Interviewer: The target is a Sigma-70 family RNA polymerase sigma factor from Spirosomataceae.

Target sequence: MEPFNDQATDELLIWRAFKSGDEAAFGEIYRTQVQGLLNYGNKINPDRQQVQDSVQDLFIELWNSRERLKDTSSVKFYLFRSLRNKLSKLSRPDHSFPLDNAYDTLSDPSVTFYIFDHEIEAERIERLQKTILKLSRRQQEAINLRYFHDFSNDEIAEIMGLNYQSACKLIYSGLKFLKENVKLFTFIMLLLR

Starting minibinder: SPREDVLKLYEENKGDPEGFLKAFKELYKEYIKEGASEEELMELFLTYAFKYKKMREEIRRAQ

In silico complex, binder last:
Amino acid sequence: MEPFNDQATDELLIWRAFKSGDEAAFGEIYRTQVQGLLNYGNKINPDRQQVQDSVQDLFIELWNSRERLKDTSSVKFYLFRSLRNKLSKLSRPDHSFPLDNAYDTLSDPSVTFYIFDHEIEAERIERLQKTILKLSRRQQEAINLRYFHDFSNDEIAEIMGLNYQSACKLIYSGLKFLKENVKLFTFIMLLLR
Amino acid sequence: SPREDVLKLYEENKGDPEGFLKAFKELYKEYIKEGASEEELMELFLTYAFKYKKMREEIRRAQ
Repeated sequence: MEPFNDQATDELLIWRAFKSGDEAAFGEIYRTQVQGLLNYGNKINPDRQQVQDSVQDLFIELWNSRERLKDTSSVKFYLFRSLRNKLSKLSRPDHSFPLDNAYDTLSDPSVTFYIFDHEIEAERIERLQKTILKLSRRQQEAINLRYFHDFSNDEIAEIMGLNYQSACKLIYSGLKFLKENVKLFTFIMLLLR
Repeated sequence: SPREDVLKLYEENKGDPEGFLKAFKELYKEYIKEGASEEELMELFLTYAFKYKKMREEIRRAQ
């Protein structure tokens, strides 16, 4: 059960204003959601134009359907699920799509002195990234939804079109693989003790 | 929860990856001191790693 907070209340108020036809509220939803949707779509579909077009279509459909929408706990969840469905119909759901560029940009030094701390962190993150690329495509997608996009396992199941147990198994088996194959991660955790 | 604790640090340190790292190290030490399981520590680190990546991407886009 998730704790109540002021951020969740603000999101609900914006959502209800949007449903009532408030164009500024719709613009705020677009501005806050569009980059996450593009990020996710580009990881599961290599055609960047098709992803961009699909995201645009989703927002048009969201606006046009606003009077029919029920109260929802998350516009983010609705949009991610809708995007996943739309991209699956445009592309055959198989293992032929590469996901290799999803994790290619974790290093970016900023200052010399603190670069040493960032270099240690960058090495740790790079090792994790390489290990993530060894997972199946579905495991990578589930872990990205869980940790980059902050969805619950229930939401991940619905976004991916899986039953709950299958989604949990993807995440659990992915985490187990990462734990067993990231020796530096385990070693560094022991040193931080 | 480990995930919620890291997300709080992420929001408190938006735009400041060095501050995020420092706060995460302190949070991680607290979990170790309290006897956290390997599963809890993995949850902390994965959440941190993905949020750190997201923070760097946000900074890059703003530049």

All structures and binding outcomes here are computed predictions, not measurements.

In the binder, I32 rests against target R193, and L46 against target L128, Y147 and L178. Is I32R/L46R a good or bad idea for binding?

Designer: A bad idea; predicted binding drops, and no reliable bound arrangement emerges. Arginine probably suits the greasy surroundings of position 46 poorly, though either substitution could be responsible.

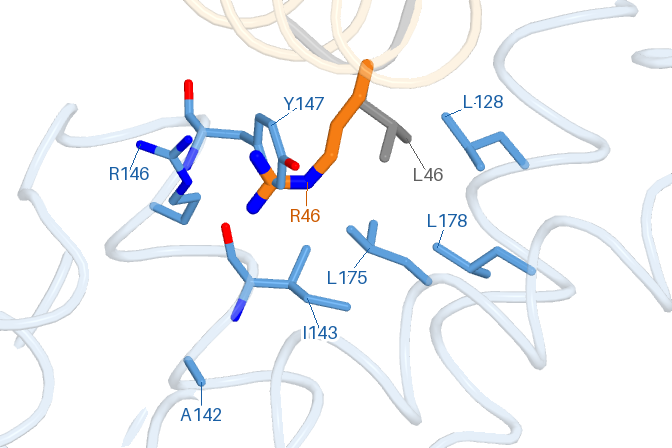
L46R overlaid on the earlier pose near target L128, Y147 and L178, with the old side chain gray, the new one orange and target residues blue. The close-ups each come from a single predicted structure, whose polar contacts are dashed; the discussion ignores those that don't recur across predictions.

Interviewer: Binder E43 forms a salt bridge with target R146 and a hydrogen bond with target Y147. Is the design a worse binder after E43K?

Designer: Yes, it is predicted to bind worse, with no dependable placement. Reversing the charge likely turns attraction to R146 into repulsion. The starting design remains the baseline.

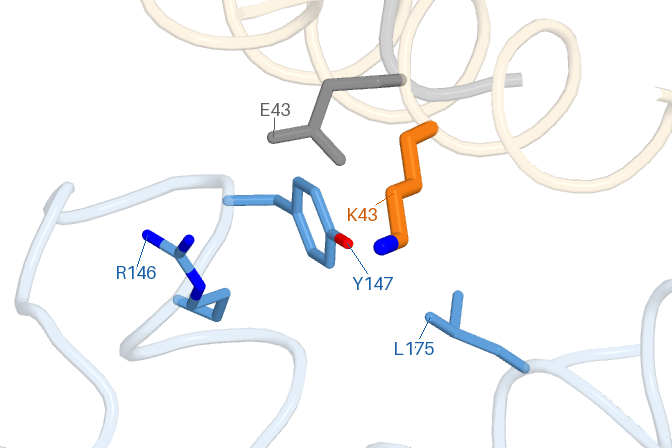
E43K beside target R146, Y147 and L175.

Interviewer: Binder K51 lies against target F148, hydrogen-bonds to its backbone and pairs with target D150. Characterise the outcome of K51M.

Designer: Impaired binding is predicted, and the docking becomes uncertain. Methionine keeps a long side chain but lacks the charged amino group, suggesting that packing alone is insufficient here.

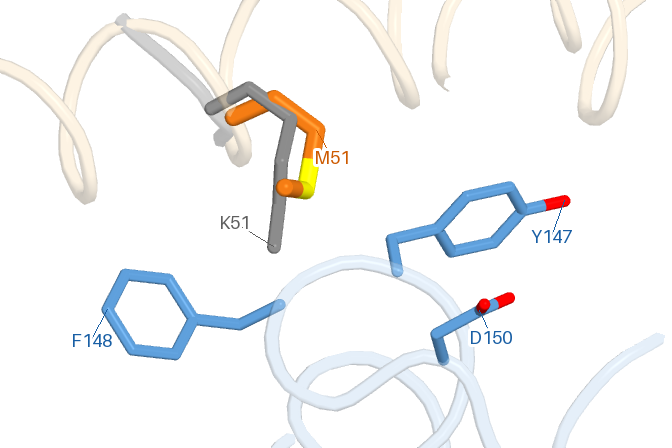
K51M beside target Y147, F148 and D150.

Interviewer: Binder F45, in helix 3, leans on target F185. Describe how F45G binds compared with the baseline.

Designer: More tightly, in the prediction. Glycine only grazes target I188, and the binder shifts. Its R3 gains a hydrogen bond to the backbone of target R146, and its K53 meets target Q129, while its Y28 leaves target M189. Removing the bulky ring may let the helices settle more favorably. F45G joins the baseline.

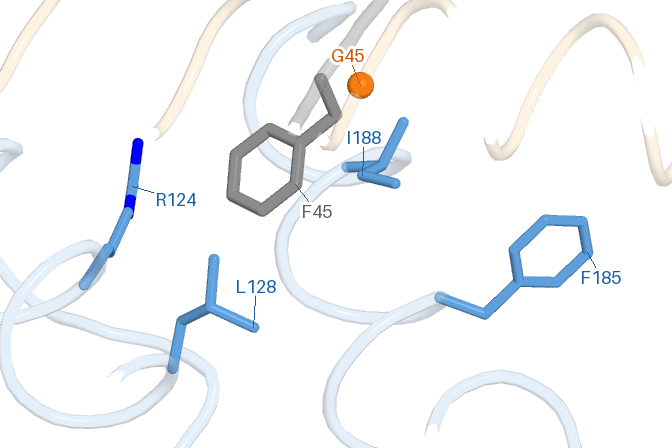
F45G near target R124, L128, F185 and I188.

Interviewer: Binder K51 still engages target F148 and D150. Following K51Q, how does the design compare?

Designer: It is expected to bind worse. The pose moves, and glutamine hydrogen-bonds to the backbone of target Y147 in place of lysine's contacts. Binder R3 loses its bond to target R146, although binder K25, Y28 and R61 gain contacts. A neutral donor apparently cannot replace the salt bridge.

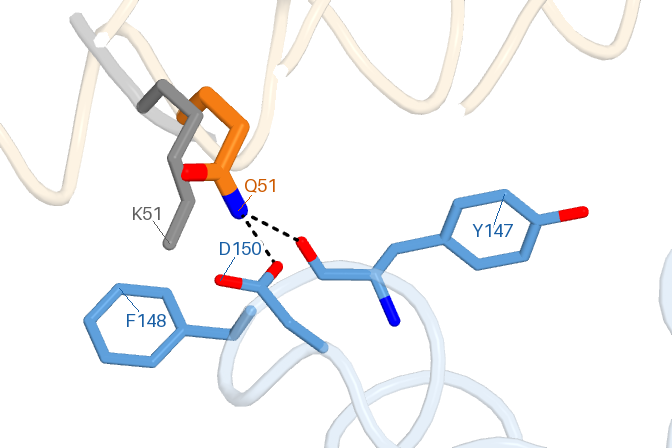
K51Q with target Y147, F148 and D150.

Interviewer: And K51E, replacing that same partner of target D150: good idea or bad?

Designer: Bad; computed binding drops sharply, leaving no trustworthy pose. Glutamate probably repels D150, and it cannot donate lysine's hydrogen bond to the backbone.

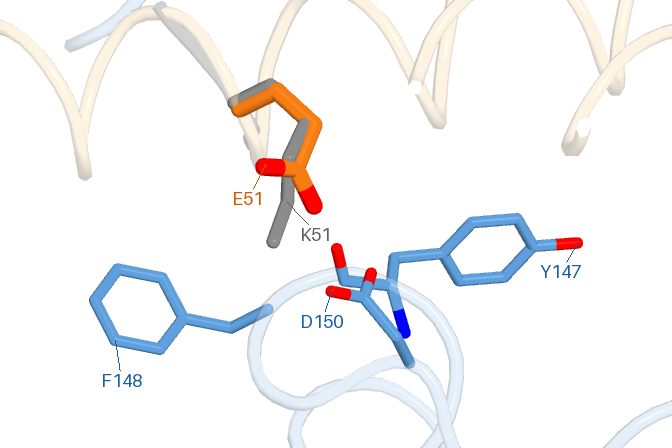
K51E overlaid on the earlier pose beside target Y147, F148 and D150.

Interviewer: Binder A49 just brushes target I125 and L128, while binder K51 holds target F148 and D150. Does A49I/K51Y make a worse binder?

Designer: Yes, far worse by prediction, with no clear docking. Losing lysine's charge is a plausible cause, but isoleucine could also crowd the interface, and their effects cannot be separated.

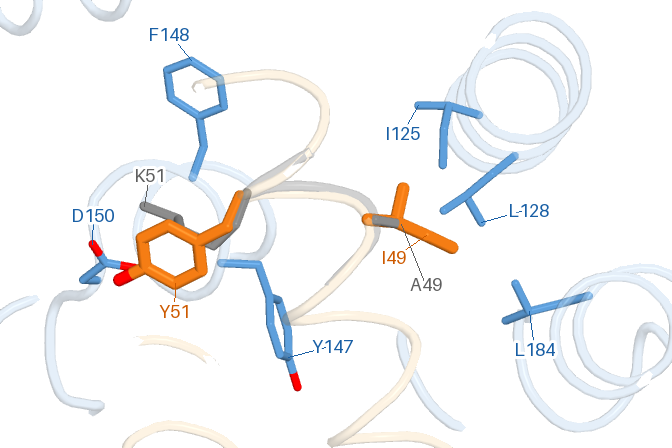
A49I/K51Y overlaid on the earlier pose near target I125, L128, F148 and D150.

Interviewer: Binder L7, in helix 1, sits against target D150. Characterise the outcome of L7K.

Designer: Greatly improved predicted binding. Lysine still rests against D150, binder R3 now nestles against target R146 and Y147, and binder R61 hydrogen-bonds to target Q35. A positive side chain plausibly suits the acidic neighbor better than leucine does, but K7 shows no salt bridge, so the contacts only partly explain the gain. The baseline is now L7K/F45G.

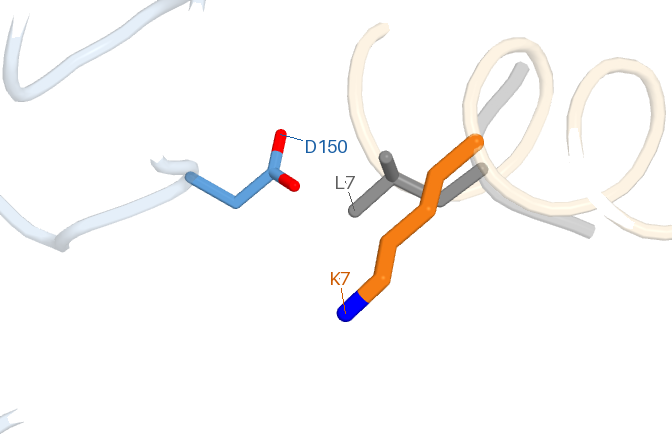
L7K beside target D150.

Interviewer: Binder I32 now has no consistent target contact, and binder M42 lies among target L175, L178, K179 and L184. Describe how I32M/M42F binds against the baseline.

Designer: It is modelled to bind more tightly. M32 skims target M189, and F42 presses on target L178 and K179. Binder K51 and K54 gain hydrogen bonds to the target backbone at Y147 and F148, respectively. Binder K25 reaches target L191, while binder E38 loses its salt bridge with target K179. The binder may seat better overall, though neither substitution can take the credit alone. Both carry forward.

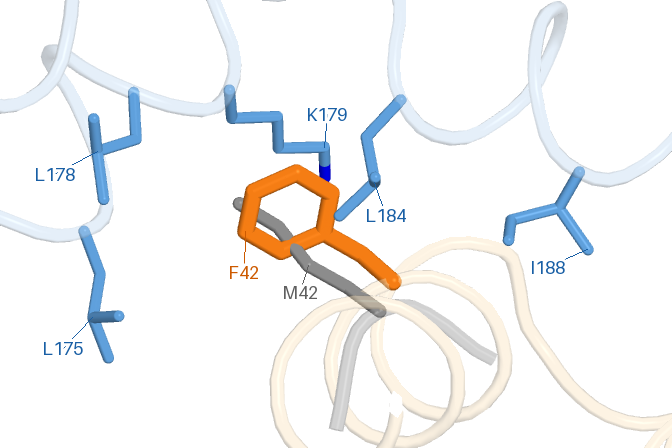
M42F among target L175, L178, K179 and L184.

Interviewer: Binder K25, in helix 2, lies along target L191 and L192. Following K25R, how does binding compare?

Designer: It is predicted to be comparable. Arginine keeps touching L192 and hydrogen-bonds to the target backbone at L191 and R193. However, binder L41 leaves target F185, and binder E57 leaves target F148. The gains and losses may cancel, and the baseline keeps lysine.

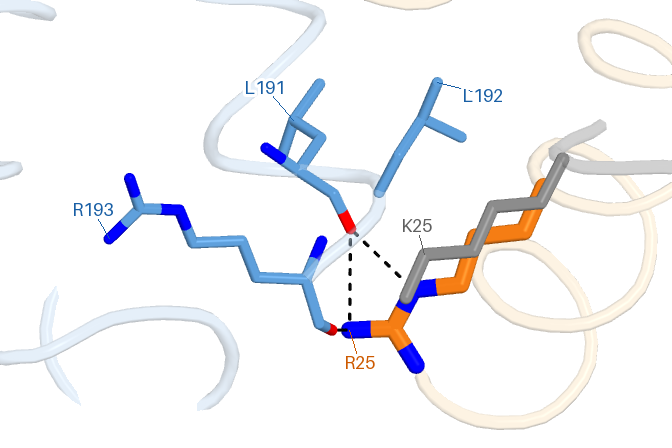
K25R beside target L191, L192 and R193.

Interviewer: Binder F50 nestles among target I143, Y147 and F148. Is F50Y a good or bad idea?

Designer: A bad idea; predicted affinity falls. Tyrosine keeps those neighbors and adds target I132. Binder F42 replaces binder L41 against target F185, and binder K25 loses target L191. The contacts give no clear explanation, though burying a hydroxyl in a hydrophobic patch may be costly.

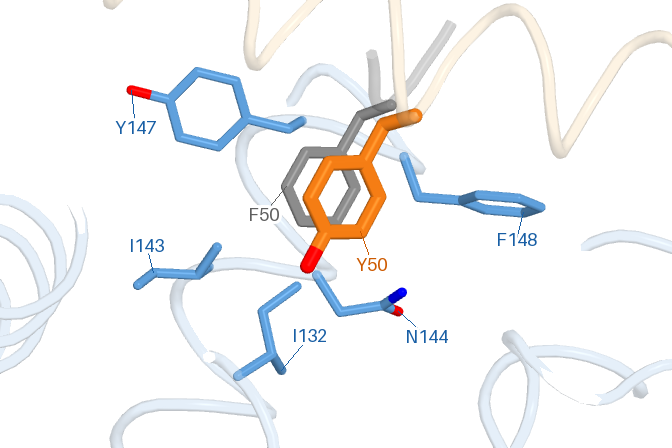
F50Y among target I132, I143, Y147 and F148.

Interviewer: Binder K51 now bonds to the target backbone at Y147 and F148 and pairs with target D150, while binder R61 touches target Q35. Is K51F/R61Y a worse binder than the baseline?

Designer: Yes, it is expected to bind far worse, and its placement is unresolved. Phenylalanine can make none of lysine's polar interactions, which fits the earlier losses at that position, although R61Y may contribute.

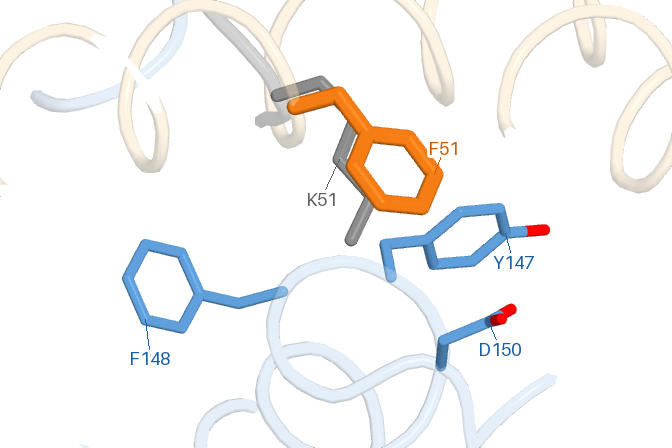
K51F beside target Y147, F148 and D150.

Interviewer: Binder F42 contacts target L178 and K179, and binder F50 contacts target I143, Y147 and F148. Characterise the outcome of F42I/F50G.

Designer: Severely impaired binding in the prediction, without a convincing complex. Glycine removes a well-packed ring and may loosen helix 3, while branched isoleucine may fit poorly. The share of each is unknown.

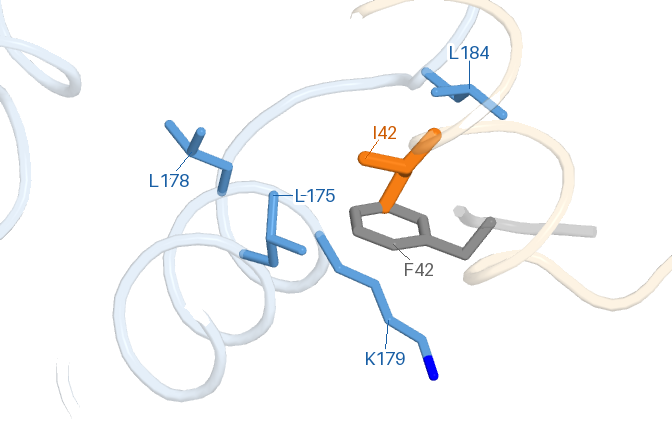
F42I near target L175, L178, K179 and L184.

Interviewer: Binder F42 rests on target L178 and K179, and binder K53 sits near a like charge, target K43. Describe how F42Q/K53Q binds.

Designer: About as the baseline does, by prediction. Q42 hydrogen-bonds to the backbone of target L175. Q53 hydrogen-bonds to target Q129 and touches target F148. Binder E38 regains its salt bridge with target K179, but binder Y28 leaves target M189, and the backbone bonds that binder K51 and K54 gained earlier disappear. New polar contacts and reduced repulsion may offset those losses. Neither substitution is kept.

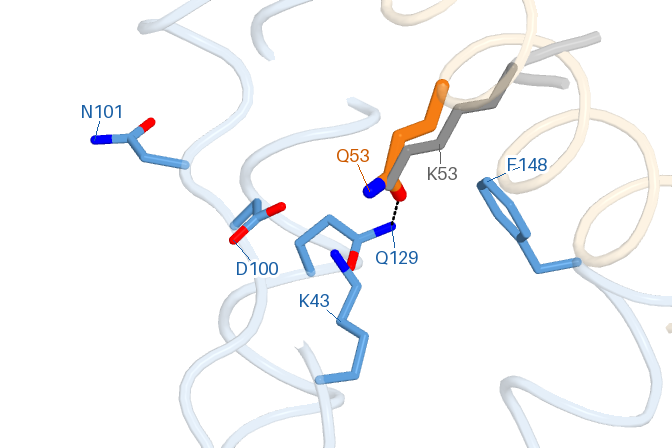
K53Q near target K43, Q129 and F148.

Interviewer: Binder L46 is tucked against target Y147 and L178. Following L46E, how does the design compare?

Designer: It is predicted to bind far worse, with no credible pose. Burying a charge among those side chains is probably costly, consistent with the design containing L46R.

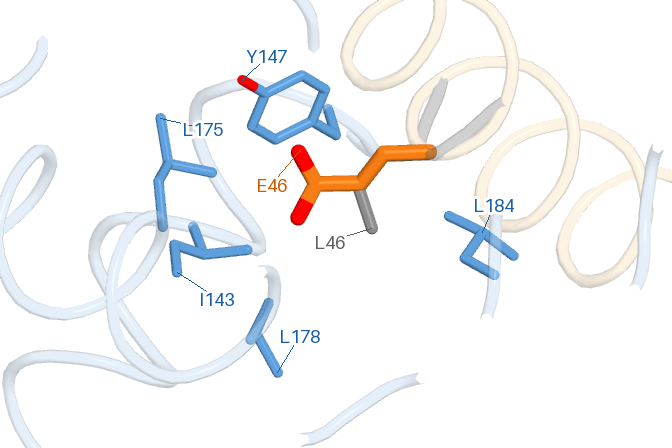
L46E overlaid on the earlier pose near target I143, Y147, L175 and L178.

Interviewer: Which design ranks best overall?

Designer: L7K/I32M/M42F/F45G, which has a confidently modelled interface and is predicted to bind far better than the start.

Its sequence: SPREDVKKLYEENKGDPEGFLKAFKELYKEYMKEGASEEELFELGLTYAFKYKKMREEIRRAQ

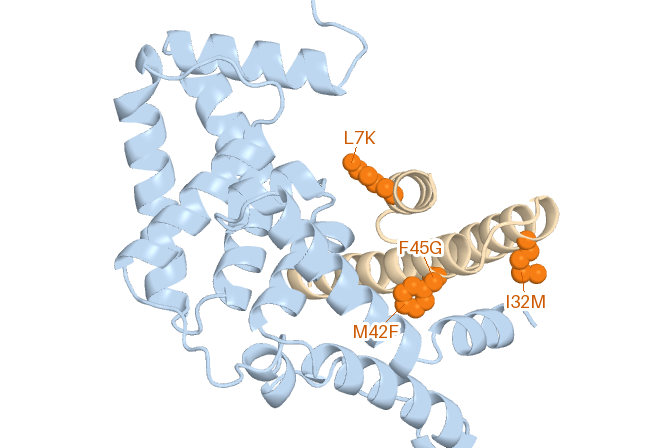
The whole final complex, with the target pale blue, the binder pale orange and side chains that differ from the start as orange spheres.

Interviewer: What does this target want from a binder?

Designer: The predictions favor a helix that combines hydrophobic packing with matched charges around target residues 143 to 150. Binder L46 and F50 supply nonpolar side chains against target I143, Y147, F148 and L178. Beside them, acidic binder E43 pairs with target R146, and binder K51 engages target D150 and the nearby backbone. Every design replacing that lysine ranks lower.

Elsewhere on the binder, they favor lysine over leucine at 7, glycine over phenylalanine at 45, and M32 together with F42. There is some latitude, since K25R and F42Q/K53Q leave predicted binding about level. They argue against a charge at 46, a positive residue at 43, any loss of the charge at 51, and adding a hydroxyl to the ring at 50 or, probably, removing that ring.